User: The target is a DUF4164 domain-containing protein from unclassified Alphaproteobacteria, and the binder is a 73-residue minibinder. How does the starting design sit on it?
Target sequence: MSKLDEAAKRLQKAVTALEKAARTKSENERAALSGTSESDLSAARDKAGDLEALNASVAERLDLAILRVKDILDK
Starting design: SSEKKKKLVEILAEEISELTKLIEGNAEYIAKSSKGSKGDSSKEEDSAIAKLLKKIHGKADELVKLLEELLDD

This is the structural model for those sequences.
Amino acid sequence: MSKLDEAAKRLQKAVTALEKAARTKSENERAALSGTSESDLSAARDKAGDLEALNASVAERLDLAILRVKDILDK
Amino acid sequence: SSEKKKKLVEILAEEISELTKLIEGNAEYIAKSSKGSKGDSSKEEDSAIAKLLKKIHGKADELVKLLEELLDD
């Protein structure tokens, strides 16, 4: 019980941190737009694409975990 | 049987822990990019990432709720 409970709490904390980081990034980008160089836009776009792919993999694995728990509950 | 359920719960806890590490790494990566203040990206890509993160949060909330039901059993 405590092992799974600990894992669930850590997961929720990690997801909150992920959203907070993304929100802070969006706010900083709005504040910094007047100073941003165009050469940096290409590098930022490449990083955003990589991050989207990583998060898509996370979403898929969450779906699989959800299905697994539902299967356990059905038994 | 409760023995089968206990084994599945242990496997599940390990999978969640590994997934949590990936999420923590993603959060750290984003935070590092924000600190750099050179991460200006296209509006469309920022919107796609925001949608995906909201989806991940919703899926995580659903998973936690299901785990609570499992533990109450």

Model: Structures and outcomes here all come from a prediction model; no assay has measured any of this binding. In the model, the binder's two helices lie against the target's two long helices. Binder Leu12, Ile16, Leu19 and Ile23 on helix 1, with Ile56, Ala60, Leu63 and Leu67 on helix 2, form a greasy core against target residues such as Leu4, Leu11, Val15, Leu18, Val58, Leu62 and Val69. Charged pairs surround it: binder Glu15 with target Arg68, Glu24 with Arg10, Asp46 with Lys25, Lys59 with Asp63 and Glu62 with Lys70. This is the first working design.

User: Near the end of helix 2, take Glu69 to Arg. Does this edit improve predicted binding over the working design?

Model: No, predicted binding is on a par, so Glu69 stays. Glu69 rests against target Leu73, and Arg69 does the same. The charge flips, but neither side chain has a charged partner in these models, which may be why little changes.

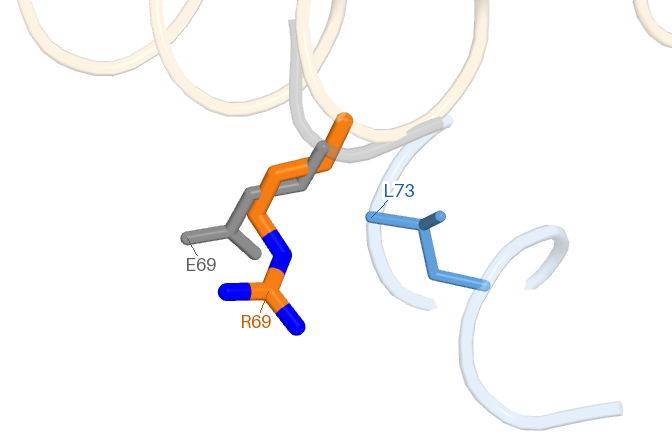
Glu69 to Arg beside target Leu73, with the old side chain gray, the new one orange and the target's residues blue. Dashes in these pictures mark polar contacts in a single prediction; a bond that most other predictions lack is treated as absent in the text.

User: Predict the outcome of Lys5 to Gln, near the start of helix 1, on complex formation.

Model: Complex formation is predicted to be unaffected, and Lys5 is kept. Lys5 touches target Ile72, and Gln5 keeps that contact. The lost positive charge had no acidic partner on the target, so its absence probably costs little.

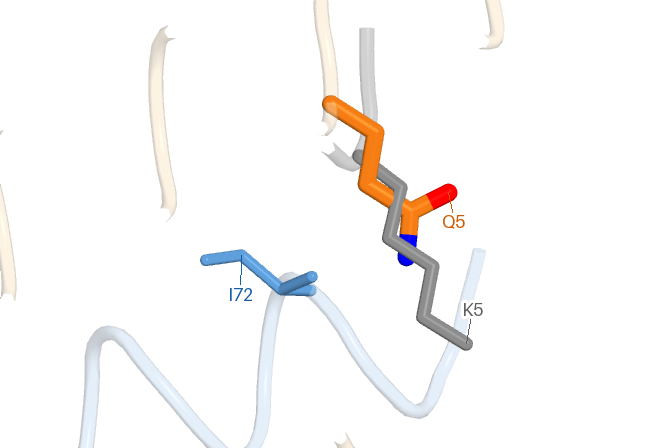
Lys5 to Gln beside target Ile72.

User: His57 is on helix 2. Does the His57 to Thr mutant bind less or more avidly than the working design?

Model: Equally avidly, by prediction, so His57 remains. His57 packs on target Val15 and Glu19 and hydrogen-bonds to Glu19. The smaller Thr57 keeps only Val15. Elsewhere, binder Glu15 swaps its salt bridge from target Arg68 to Arg61, and Asp46 loses its bridge to Lys25. The contacts don't explain why these losses leave the prediction level.

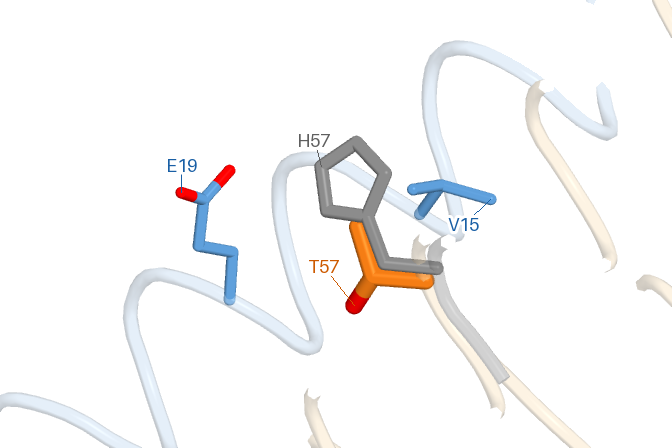
His57 to Thr beside target Val15 and Glu19.

User: Describe the predicted consequence of Asn26 to Trp, on helix 1.

Model: None; Asn26 is retained. Asn26 packs on target Leu51 and hydrogen-bonds to target Asn55. Trp26 gives up both and covers Leu18, Leu54 and Val58 instead. The likely reading is a trade, with a large aromatic surface making up for a lost polar contact.

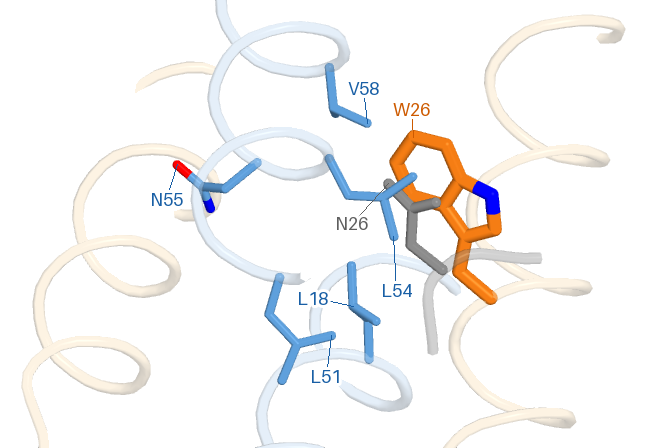
Asn26 to Trp among target Leu18, Leu51, Leu54, Asn55 and Val58.

User: What do Tyr29 to Trp on helix 1 and Ala48 to Phe on helix 2 do together to the binder's predicted binding?

Model: They leave it unchanged, and neither is carried forward. Tyr29 sits on target Lys47 and Leu51, and Trp29 holds the same two residues, one aromatic ring system standing in for another. Ala48 has no lasting contact with the target, while Phe48 reaches target Glu52. That acidic neighbor offers a greasy ring little, which may be why the added bulk brings no predicted gain.

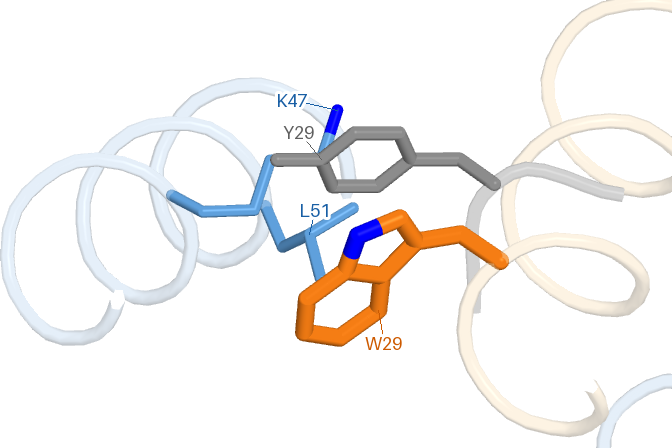
Tyr29 to Trp beside target Lys47 and Leu51.

User: Next come Leu22 to Ile on helix 1 and Ala48 to Arg on helix 2. Is this mutant predicted to be worse than the working design?

Model: No, it is predicted to be equivalent, so Leu22 and Ala48 stay. Leu22 lies on target Arg61, whereas Ile22 meets Leu54 and Val58, a better match in polarity. Arg48 forms a salt bridge with target Glu52, as opposite charges should. Even so, the pair gives no predicted advantage, and the contacts don't show why.

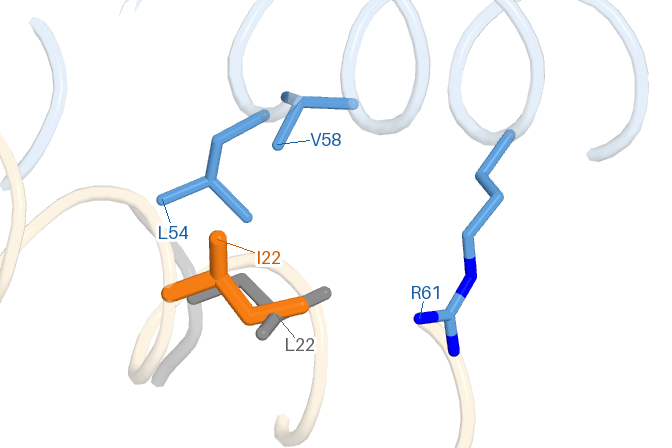
Leu22 to Ile among target Leu54, Val58 and Arg61.

User: Does Leu19 to Lys, in the middle of helix 1, improve predicted binding?

Model: No, predicted binding declines sharply, and Leu19 is kept. Leu19 packs against target Val58, Arg61 and Leu62. With Lys19, the model can no longer place this side chain on the target with confidence. The probable reason is that a positive charge is a poor fit among greasy residues and next to the like-charged Arg61.

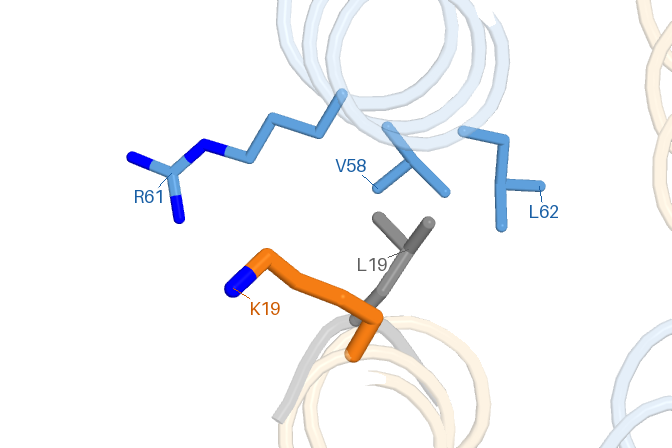
Leu19 to Lys beside target Val58, Arg61 and Leu62.

User: Predict the outcome of Glu18 to Arg with Leu22 to Phe, both on helix 1.

Model: Complex formation is predicted to be unaffected, so both original residues remain. Glu18 has only a marginal contact with target Arg61, and Arg18 has no lasting one, as might be expected of two positive charges. Phe22 moves from Arg61 to target Leu54, Ser57 and Val58. Binder Asn26 also loses its hydrogen bond to target Asn55. Since the edits come together, their separate effects can't be told apart.

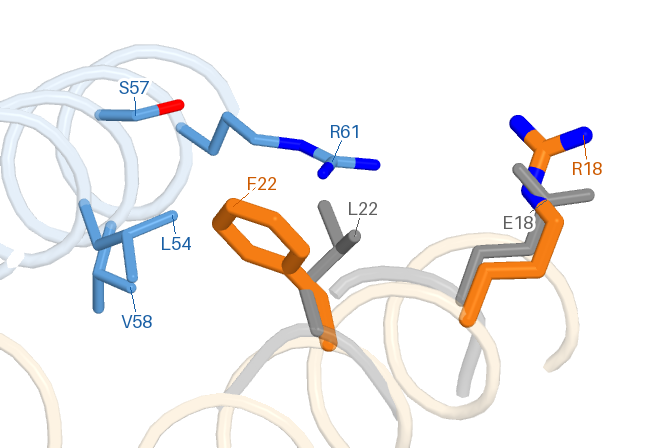
Glu18 to Arg and Leu22 to Phe among target Leu54, Ser57, Val58 and Arg61.

User: On helix 2, Glu45 becomes Gln and Leu53 becomes Ser. Is this mutant predicted to bind less or more avidly?

Model: More avidly, by a plain margin in the prediction. Both edits are carried forward, giving a new working design with Gln45 and Ser53. Gln45 still packs on target Ala48, and Ser53 still touches target Leu18 despite being smaller and polar. Elsewhere, binder Leu22 and Asn26 both gain contact with target Leu54. The edits are not tested apart, so neither can claim the gain, and the contacts alone don't settle its cause.

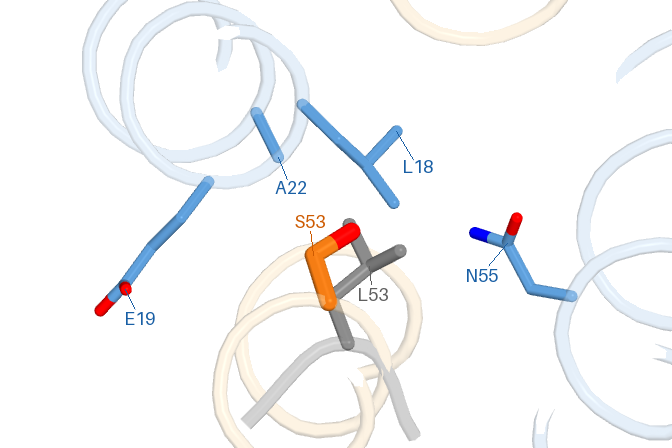
Leu53 to Ser among target Leu18, Glu19, Ala22 and Asn55.

User: From that design, describe the predicted effect of His57 to Asn plus Ala60 to Phe, both on helix 2.

Model: Decline, and a large one; His57 and Ala60 stay. Asn57 keeps target Val15 but loses Thr16 and Glu19, including the hydrogen bond to Glu19. Ala60 fits against target Leu11 and Val15, while Phe60 contacts Ala8 and Leu11. A ring may be too bulky for a place filled by a small Ala, though the paired edits leave that unproven. His57 to Thr, tried alone on the earlier design, came out level.

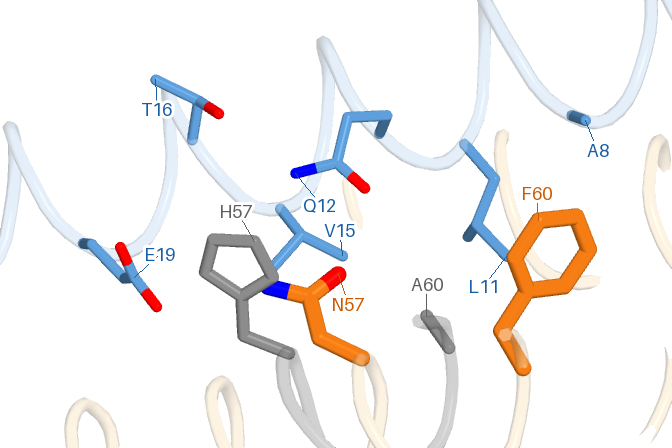
His57 to Asn and Ala60 to Phe among target Ala8, Leu11, Gln12, Val15, Thr16 and Glu19.

User: What does Lys54 to Ser, on helix 2, do to predicted binding?

Model: It leaves predicted binding unchanged, so Lys54 stays. Lys54 packs on target Glu19, and Ser54 hydrogen-bonds to that same residue. The short polar side chain can still satisfy an acidic neighbor, which probably offsets the lost charge.

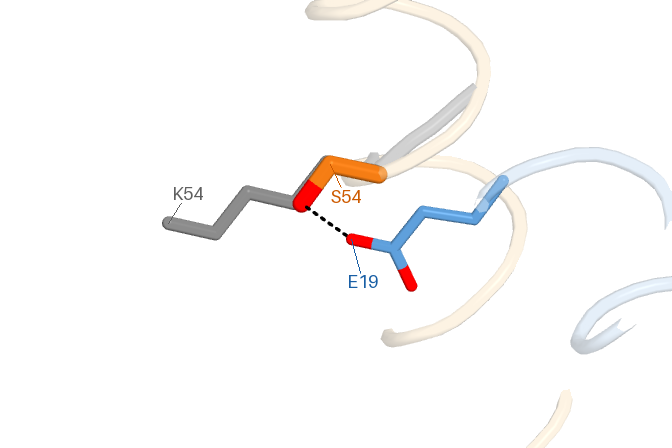
Lys54 to Ser beside target Glu19.

User: Is the mutant with Ala31 to Thr on helix 1 and Leu66 to His on helix 2 predicted to be worse?

Model: No, it is predicted to be equivalent, and neither edit is kept. Residue 31 has only a slight contact with target Ala21, as Ala or as Thr. Leu66 packs on target Val69, Lys70 and Leu73; His66 keeps the first two and drops Leu73. Keeping most of that contact may explain the level result.

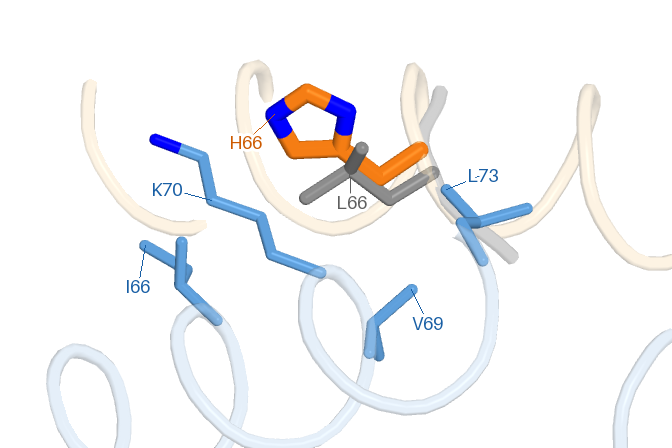
Leu66 to His among target Ile66, Val69, Lys70 and Leu73.

User: Does combining Glu24 to Asp on helix 1 with Ala48 to His on helix 2 improve predicted binding?

Model: No, the prediction is on a par, so Glu24 and Ala48 remain. Asp24 still packs on target Ala14 but loses the salt bridge to target Arg10, probably because its side chain is shorter. His48 gains a hydrogen bond to target Glu52. One loss and one gain may balance, though the pairing hides each edit's share.

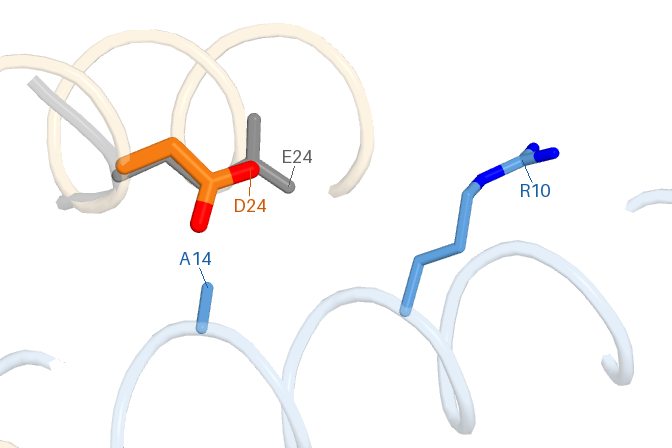
Glu24 to Asp beside target Arg10 and Ala14.

User: Back at position 54, predict the outcome of Lys54 to Tyr.

Model: Complex formation is predicted to be unaffected, and Lys54 is kept again. Tyr54 has only a faint contact with target Glu19, where Lys54 packs on it. Losing that contact costs nothing noticeable in the prediction, so this position probably carries little of the binding.

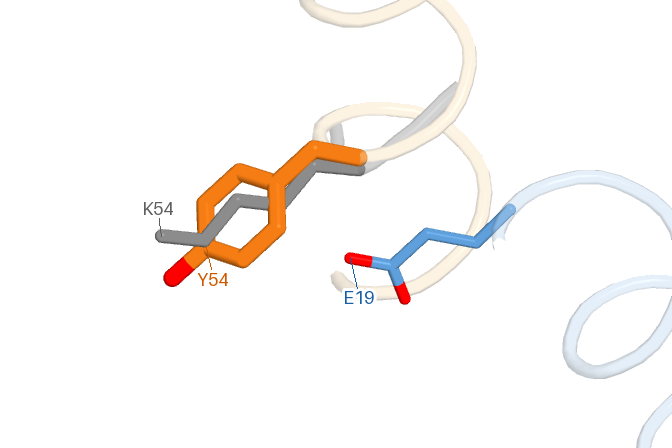
Lys54 to Tyr beside target Glu19.

User: And Lys54 to Ile: less or more avid than the working design?

Model: Equally avid, by prediction, so Lys54 stays. Ile54 packs on target Glu19 and also reaches Arg23. Both neighbors are charged, so a greasy side chain has little to gain from them. Polar, aromatic and greasy replacements here have all come out level.

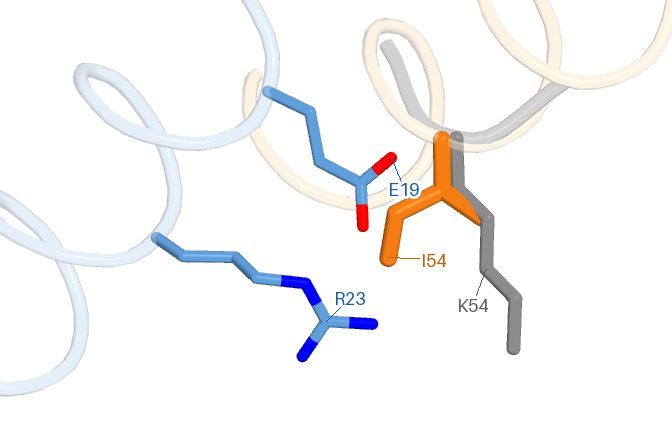
Lys54 to Ile beside target Glu19 and Arg23.

User: What is the predicted consequence of Ala13 to Met, on helix 1?

Model: None; Ala13 is retained. Met13 packs on target Lys3 and Leu4, just as Ala13 does, while neighboring binder Val9 loses its own contact with Leu4. The longer side chain reaches no new target residue, which fits the level result.

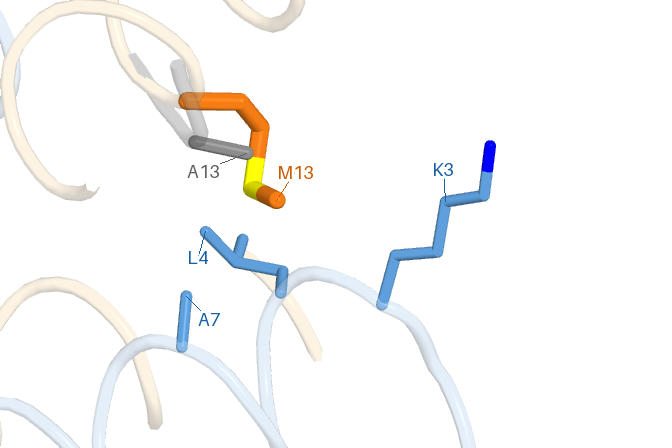
Ala13 to Met among target Lys3, Leu4 and Ala7.

User: What do Asp40 to Thr, in the loop between the helices, and Leu63 to Lys, on helix 2, do together?

Model: They impair predicted binding severely, and neither is carried forward. In the working design, Asp40 forms a salt bridge with target Lys25, and Leu63 packs on target Ala65 and Ile66. In the mutant, the model places neither new side chain with confidence. A charged Lys63 facing greasy residues is a plausible cause, but the edits come together, so the blame can't be assigned.

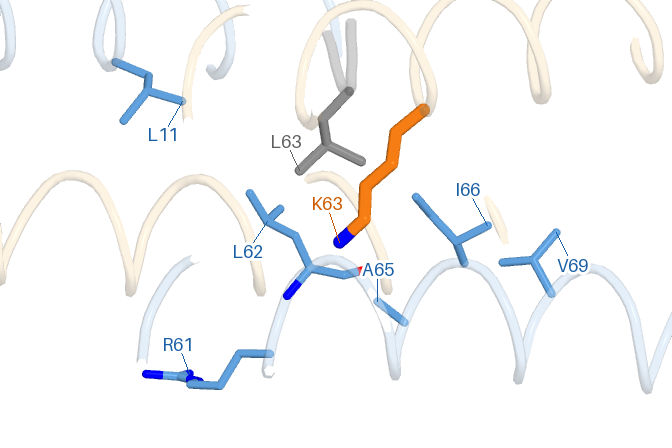
Leu63 to Lys among target Leu11, Arg61, Leu62, Ala65, Ile66 and Val69.

User: Now Asp40 to Leu alone, in the same loop. Is it predicted to be worse than the working design?

Model: No, it is predicted to be better, by a large margin, and Leu40 is carried forward. Asp40's salt bridge with target Lys25 is gone. In its place, Leu40 packs on the target's Thr36, Asp40 and Leu41. The gain probably comes from greasy contact, especially with target Leu41, outweighing the lost charge pair.

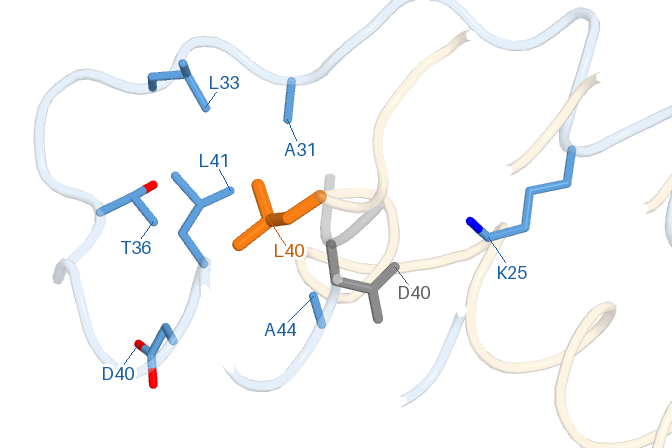
Asp40 to Leu among target Lys25, Ala31, Leu33, Thr36, Asp40, Leu41 and Ala44.

User: Which design is the overall best, then, and what does it contain?

Model: It is this working design, with Leu40, Gln45 and Ser53, and it is predicted to bind far better than the start. In its model, Gln45 hydrogen-bonds to the backbone of target Arg45, and Ser53 to target Asn55. Binder Asp46 forms salt bridges with target Lys25 and Arg30.
Final design: SSEKKKKLVEILAEEISELTKLIEGNAEYIAKSSKGSKGLSSKEQDSAIAKLSKKIHGKADELVKLLEELLDD

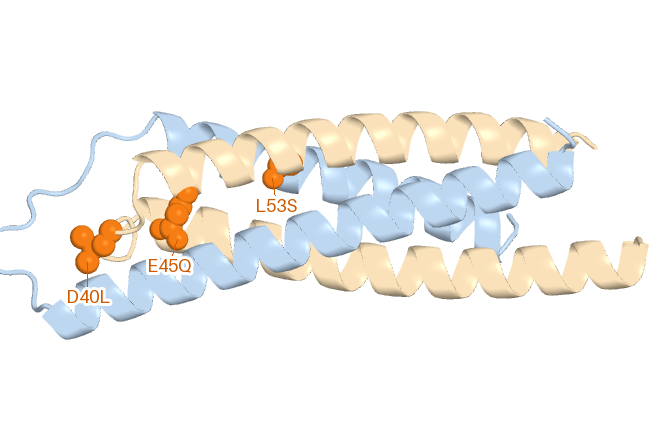
The whole final complex, with the target pale blue, the binder pale orange and the side chains that differ from the start shown as orange spheres.

User: What does this target want from a binder?

Model: The predictions favor a continuous greasy face on both helices. On helix 1, that means Leu12, Ile16, Leu19, Ile23 and Ile30, with small Ala27 fitting between target Ala17 and Leu18. On helix 2, it means Ile56, Leu63 and Leu67, with small Ala60 against target Leu11 and Val15. Position 19 gives the clearest warning, since Lys alone there is predicted to be very damaging. Lys at 63 and Phe at 60 are also best avoided, though more tentatively, because each was tried only alongside another edit.

In the loop, position 40 favors a greasy Leu that reaches target Thr36 and Leu41, even at the cost of a salt bridge. Around the rim, acidic side chains suit the target's many Arg and Lys residues: Glu15 and Glu18 meet Arg61, Glu24 meets Arg10, Asp46 meets Lys25 and Arg30, and Glu62 meets Lys70. Lys59 answers target Asp63. Not every such pair is essential, as Glu24 to Asp shows, though it was tried alongside another edit.

Polar Gln45 and Ser53 are favored as a pair, with their separate shares unknown. Positions 5, 13, 26, 54 and 69 accept the single edits tried without predicted gain or loss, so changes there seem less promising than protecting the core and improving the loop.